# A minibinder against acireductone dioxygenase

The target was acireductone dioxygenase from Oikopleura dioica: MVKAWFFDEKIANPREPCQLENVSLEVVEALGCKLFKFDAENKEDCISLKKIVKDQNYNFQDEITVSREKLPEYEKKVKMFLEEHIHDDPEARACLDGSGYFDVRDKNDKWIRILVEKGDLLIVPAGIYHRFVPDLNDFIVAIRFFEGNPVWTPINRANEENIEKMPIRQKFLATLL

The starting design was a 74-residue minibinder: MSLEEVIDKYLLQGVITREQARAVLRFLANMDDDFPSPTVRFFSDDDGFFTFRPPGSPEARAELLELADELEAQ

In silico complex, binder last:
């Protein structure tokens, strides 16, 4: 079962669990997130992954490992992951091994932390503020899903003065009403 | 076997279309070098998938775009 909670922003190290109240999966889904289970031991034959690939038109995927040992320029890239941002497209990630946090802003601009573990697939909607935070285990193997364009361009909240007026941001906010 | 030879083989066998081959070539050419991946999988409409190695240099990526353009001209 996927776990989510409010993240305590007063804690200096965002990689700590920093758990406040638990958040139900219904609340996470009401923000437009989609959560799926799959069999990480047989990813090639997993019916759930094939169904998601077909239903979401995710024809391409790759695999990355995030850890200090395996990711070149680790400190720089983790710093980029921690920057709060939006995308023009949904972000789909499946965890093959290890774990990590996907933080999303709720309608009150509070961080909801979603723990993603082996066998979890999370899709966050286009336009939602989010970030990826490596947990204290510092290890995750993830499948990244793409519809057809591998270009990933974050729109960082801190760097874009007019982000709230962008069409994709407004479209996302409309789904919350 | 080179990526061009693999693509030509799959086209000859009829297991991918020219449209799909162009999509694969453009995807690989546009991949972000900052997050190296050992493999890329493409899922066809017929329940299969094909595995490709991402190109290792900007020059190799430029060649993929030329190859995609050549397939379009045919």
């Amino acid at each position: 079962m996927v776990k989510a909670w409010f993240f305590d922003e007063k804690i200096a190290n965002p990689r700590e669990p920093c758990q406040l109240e638990n958040v139900s999966l219904e609340v996470v889904e009401a923000l437009g997130c989609k959560l799926f289970k799959f069999d990480a031991e047989n990813k090639e034959d997993c019916i759930s992954l094939k169904k998601i690939v077909k239903d979401q038109n995710y024809n391409f995927q790759d695999e990355i490992t995030v850890s200090r040992e395996k990711l070149p320029e680790y400190e720089k890239k983790v710093k980029m992951f921690l920057e709060e941002h939006i995308h023009d497209d949904p972000e789909a990630r499946a965890c093959l091994d290890g774990s990590g946090y996907f933080d999303v802003r709720d309608k009150n601009d509070k961080w909801i932390r979603i723990l993603v573990e082996k066998g979890d697939l999370l899709i966050v909607p286009a336009g939602i503020y989010h970030r990826f935070v490596p947990d204290l285990n510092d290890f995750i193997v993830a499948i990244r899903f793409f519809e057809g364009n591998p270009v990933w361009t974050p729109i960082n909240r801190a760097n874009e003065e007019n982000i709230e007026k962008m069409p994709i941001r407004q479209k996302f906010l409309a789904t919350l009403l | 076997m080179s990526l061009e030879e693999v693509i030509d083989k799959y086209l000859l066998q009829g297991v991918i279309t020219r449209e799909q081959a162009r999509a694969v070539l453009r995807f690989l050419a546009n991949m972000d070098d900052d997050f190296p991946s050992p493999t890329v999988r493409f899922f066809s409409d017929d329940d299969g998938f094909f595995t490709f190695r991402p190109p290792g240099s900007p020059e190799a990526r430029a060649e993929l775009l030329e190859l995609a353009d050549e397939l379009e001209a045919q």

The binder's first strand paired with a target strand at Asn59 and Gln61. Its second helix lay against the target's Phe60, Phe146 and Pro150, and the following loop reached the target's Lys77 and Phe81. All structures and binding outcomes here were computed, and none was measured. Every mutation was made in the binder, starting from the best design so far, called the current lead.

## The paired strand and the loop before it

The first mutant changed phenylalanine 42 to tyrosine and phenylalanine 43 to threonine. Its predicted affinity was higher, and it became the current lead. Tyr42 still packed against the target's Asn59 and Phe60. Thr43 gave up packing on Gln61 but kept the main-chain pairing with Asn59 and added a hydrogen bond to it, while binder Arg41 gained a salt bridge to target Glu44. A small polar residue may suit this strand edge, although neither mutation was tested alone.

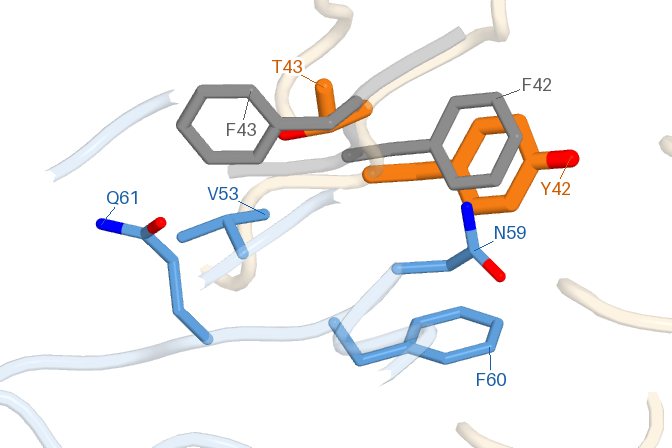
Phenylalanine 42 to tyrosine and phenylalanine 43 to threonine near target Asn59, Phe60 and Gln61, with old side chains gray, new ones orange and target residues blue. Only one of the repeated predictions is pictured each time, with dashes for its possible hydrogen bonds; some don't hold up in repeat predictions, and the text doesn't count them.

Changing aspartate 8 to proline and phenylalanine 35 to glutamate was predicted to be severely damaging, and no reliable complex emerged. In the current lead, Phe35 rested on the target's Ile64 and Arg144, where a carboxylate would offer little nonpolar surface. Asp8 made no lasting target contact, but proline could have disrupted its helix.

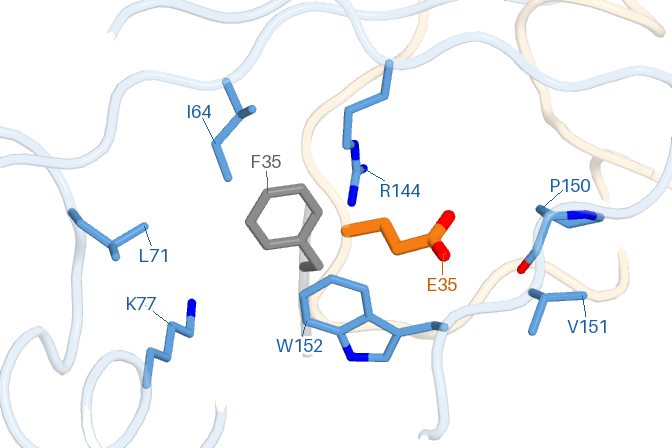
Phenylalanine 35 to glutamate near target Ile64 and Arg144, overlaid on the earlier pose.

Threonine 43 to proline underperformed in silico. Pro43 lay against target Asn59 without hydrogen bonding to it, and new packing between binder Phe49 and target Gln61 did not compensate. Proline has no amide hydrogen to donate, which probably explains the lost strand pairing.

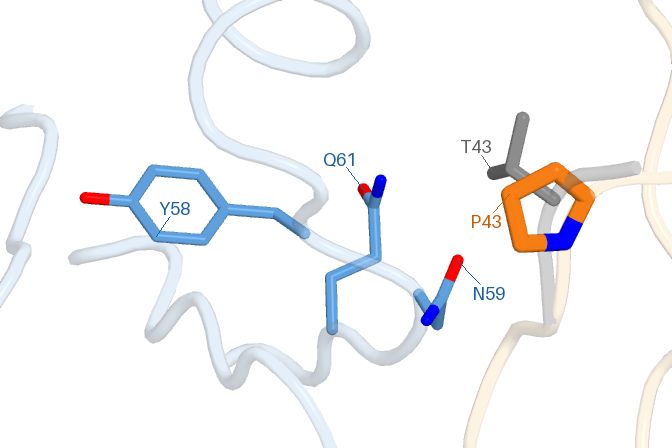
Threonine 43 to proline beside target Tyr58, Asn59 and Gln61.

## The second helix and the target's aromatic patch

Phenylalanine 27 to valine, with aspartate 32 to asparagine, was predicted to diminish binding sharply. Phe27 had spanned the target's Phe60, Phe146 and Pro150, and Asp32 had rested against Trp152. The mutant could not be placed with confidence. Valine was probably too short to cover the patch, though removing the charge at position 32 may also have mattered.

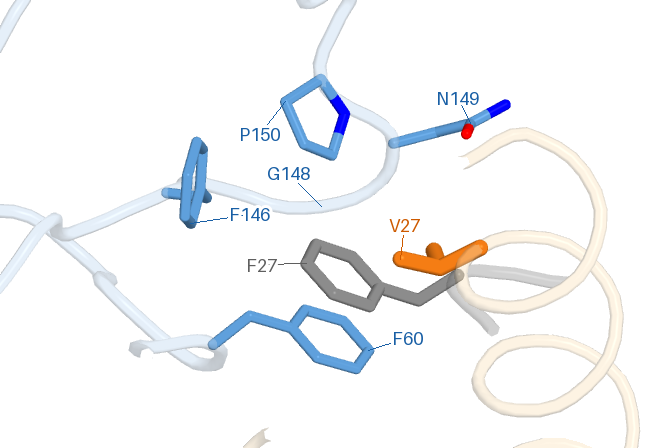
Phenylalanine 27 to valine among target Phe60, Phe146 and Pro150.

When phenylalanine 27 to valine was paired with asparagine 30 to leucine, predicted affinity was again much lower, with no dependable binding mode. Asn30 had only grazed target Pro150. Extra nonpolar surface at that margin apparently could not replace the ring.

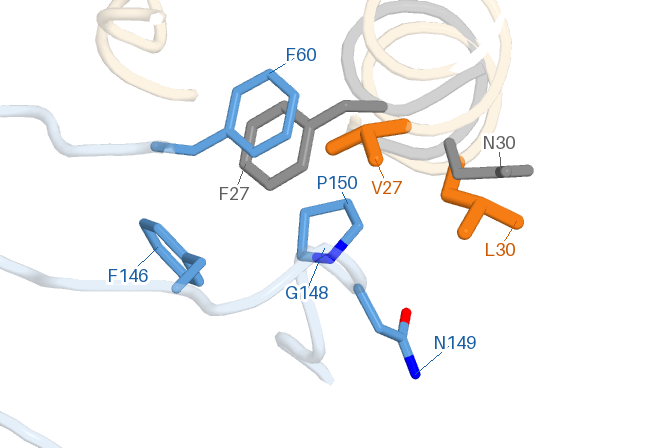
Phenylalanine 27 to valine and asparagine 30 to leucine near target Phe60, Phe146 and Pro150, superimposed on the earlier pose.

The combination of phenylalanine 27 to arginine and phenylalanine 49 to isoleucine was computed to be highly unfavorable and left the docking uncertain. Arginine is long enough to reach the patch but would bring a charge among nonpolar rings. Phe49, on the binder's second strand, had merely brushed target Glu44.

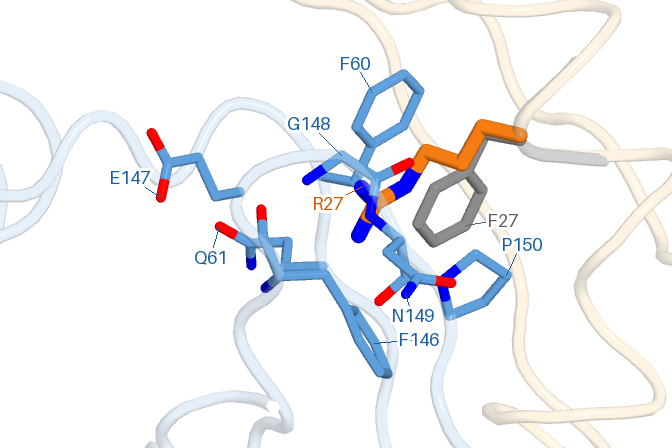
Phenylalanine 27 to arginine near target Phe60, Phe146 and Pro150, shown on the earlier pose.

## The strand beside the target's Glu44

A mutant carrying arginine 41 to leucine and proline 54 to valine underperformed badly in silico, giving no trustworthy complex. Arg41 had paired its backbone with target Gln61, packed against that residue and formed a salt bridge with Glu44, despite the like charge of nearby Lys43. Leucine could not supply the salt bridge. Pro54 had no stable target contact but may have shaped its own loop.

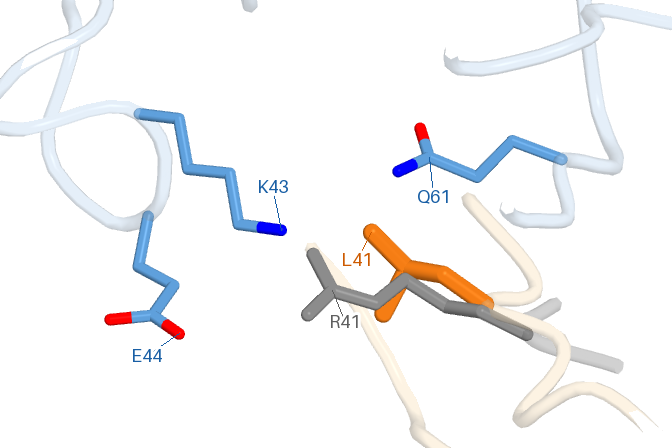
Arginine 41 to leucine near target Lys43, Glu44 and Gln61.

## Nonpolar contacts of the helix and loop

Phenylalanine 27 to leucine, with phenylalanine 35 to leucine, was predicted to be very damaging, and the binder found no convincing position. Both side chains stayed hydrophobic, so the loss suggested that a broad, flat ring mattered on the target's Phe60 patch, at its Ile64 and Arg144, or at both sites.

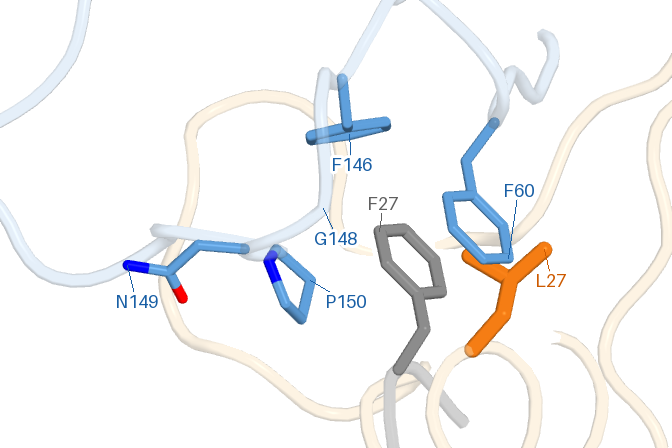
Phenylalanine 27 to leucine near target Phe60, Phe146 and Pro150, overlaid on the earlier pose.

Predicted affinity was also far lower after changing phenylalanine 27 to methionine and phenylalanine 35 to valine. The modelled complex was unreliable. Flexible methionine may have matched the target's rings poorly, and valine offered less reach toward its Ile64.

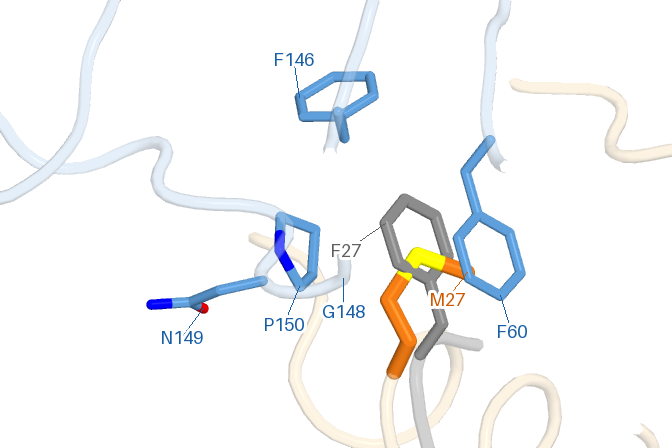
Phenylalanine 27 to methionine near target Phe60, Phe146 and Pro150, placed on the earlier pose.

Combining phenylalanine 27 to leucine with phenylalanine 49 to methionine was computed to be strongly unfavorable. Even with Phe35 intact, no credible arrangement appeared. Because Phe49 scarcely met the target, losing Phe27 was the likelier cause, though an effect on the binder's fold could not be excluded.

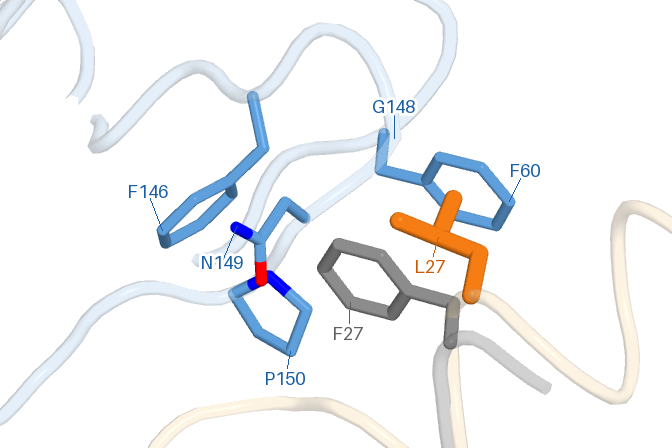
Phenylalanine 27 to leucine beside target Phe60, Phe146 and Pro150, superimposed on the earlier pose.

Alanine 23 to leucine was predicted to boost binding, and this mutant became the current lead. Ala23, one helical turn from Phe27, had hardly reached target Phe60, whereas Leu23 packed against it. This single mutation probably extended the hydrophobic contact by filling space that a methyl group left open.

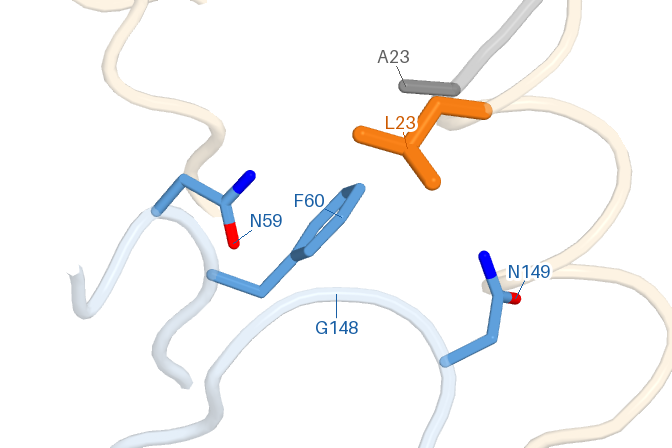
Alanine 23 to leucine near target Phe60, Gly148 and Asn149.

## The connecting loop and its flanks

Aspartate 34 to proline, together with arginine 41 to isoleucine, was predicted to diminish binding greatly, and no pose could be trusted. Asp34 had made a backbone hydrogen bond with target Lys77, which proline might have disturbed by constraining the loop. Isoleucine, like leucine before it, could not form a salt bridge with target Glu44.

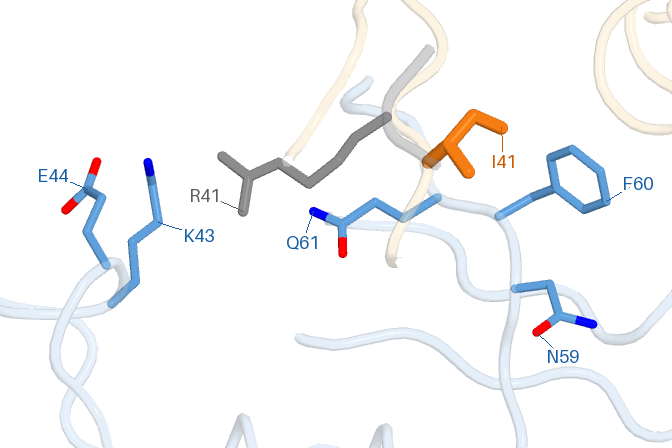
Arginine 41 to isoleucine near target Lys43, Glu44 and Gln61.

The mutant with proline 36 to asparagine and aspartate 46 to glutamate outperformed the current lead in silico and replaced it. Asn36 touched target Pro72 more lightly than proline had, and neither residue at position 46 held a target contact, so local contacts did not explain the gain. Elsewhere, binder Leu23 gained a backbone hydrogen bond to target Asn149, and binder Phe35 reached target Val66. A more flexible loop may have let the binder settle differently, but the two mutations were not separated.

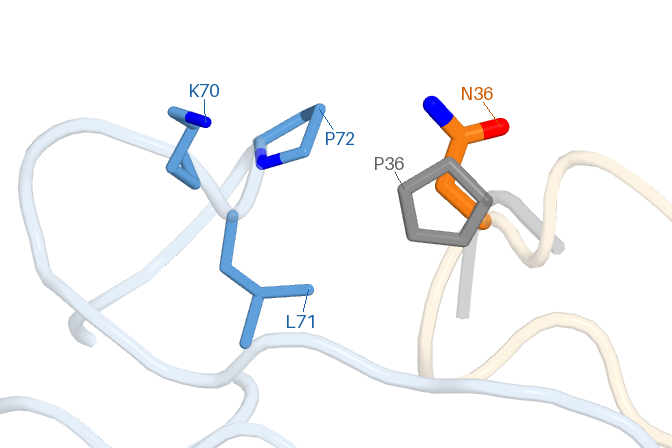
Proline 36 to asparagine near target Lys70, Leu71 and Pro72.

Changing asparagine 30 to isoleucine and threonine 43 to leucine gave much lower predicted affinity. Position 30 traded a faint contact with target Trp152 for faint ones with Asn149 and Pro150. Leu43 kept the pairing with target Asn59 and added packing on Val53. However, binder Leu23 and Phe27 both lost their backbone hydrogen bonds to Asn149, suggesting that one or both mutations had shifted the helix.

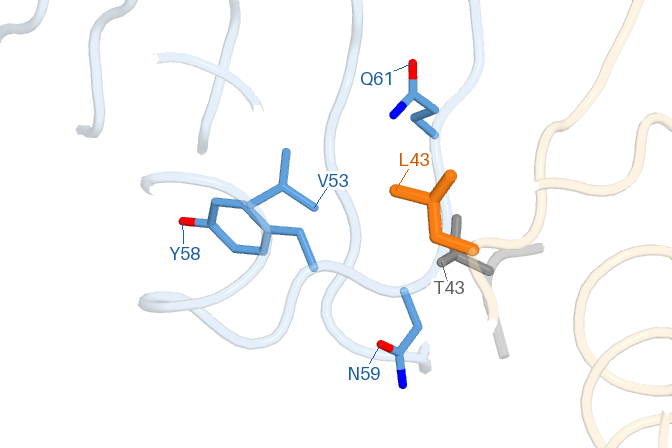
Threonine 43 to leucine near target Val53, Asn59 and Gln61.

Methionine 31 to leucine was predicted to be severely damaging. Met31 had packed on target Trp152, whereas Leu31 only skimmed Asp62, Arg144 and Phe146. Binder Phe27 also lost Trp152, and the helix lost its hydrogen bonds to Asn149, although binder Thr43 regained an extra bond to target Asn59. Methionine's longer, unbranched side chain probably helped seat the whole helix.

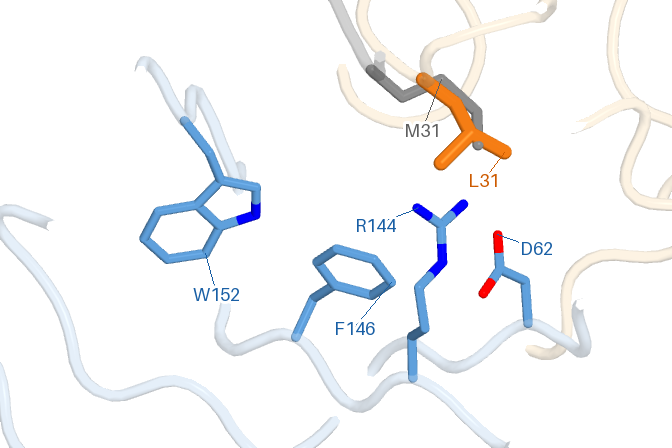
Methionine 31 to leucine among target Asp62, Arg144, Phe146 and Trp152.

## What the target wants

The best design carried Leu23, Asn36, Tyr42, Thr43 and Glu46. It had a confidently modelled interface and far higher predicted affinity than the starting design.

Its sequence was: MSLEEVIDKYLLQGVITREQARLVLRFLANMDDDFNSPTVRYTSDEDGFFTFRPPGSPEARAELLELADELEAQ

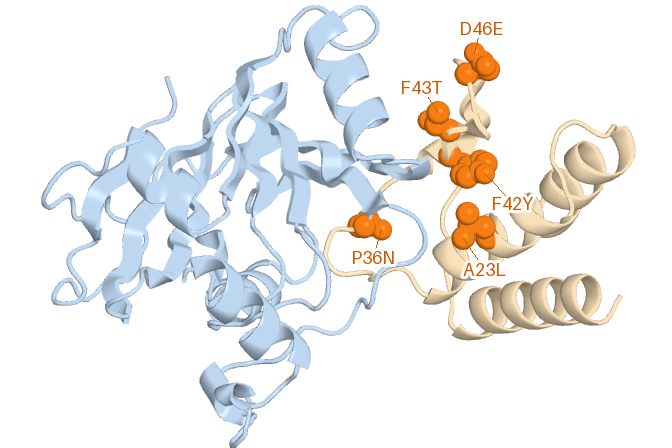
The final complex, with the target pale blue, the binder pale orange and side chains that differ from the start as orange spheres.

The predictions favor a hydrophobic helix face, with the binder's Leu23 and Val24 on target Phe60 and its Phe27 across Phe60, Phe146, Pro150 and Trp152. In the loop, they favor methionine at position 31 against target Trp152 and phenylalanine at 35 against Ile64, Val66, Phe81 and Arg144. Polar contacts surrounded this core in the best model: binder Asp32 formed a salt bridge with target Arg144, Asp33 and Asp34 made backbone hydrogen bonds with Lys77, and Ser37 hydrogen bonded to Asp62.

Along the strand, the predictions favor arginine at 41 facing target Glu44, an aromatic residue at 42 beside Phe60, and a residue such as threonine at 43 that can pair with Asn59. They argue most directly against proline at 43 and leucine at 31. They also disfavor replacing Phe27, Phe35 or Arg41, although each of those positions was changed only alongside another mutation.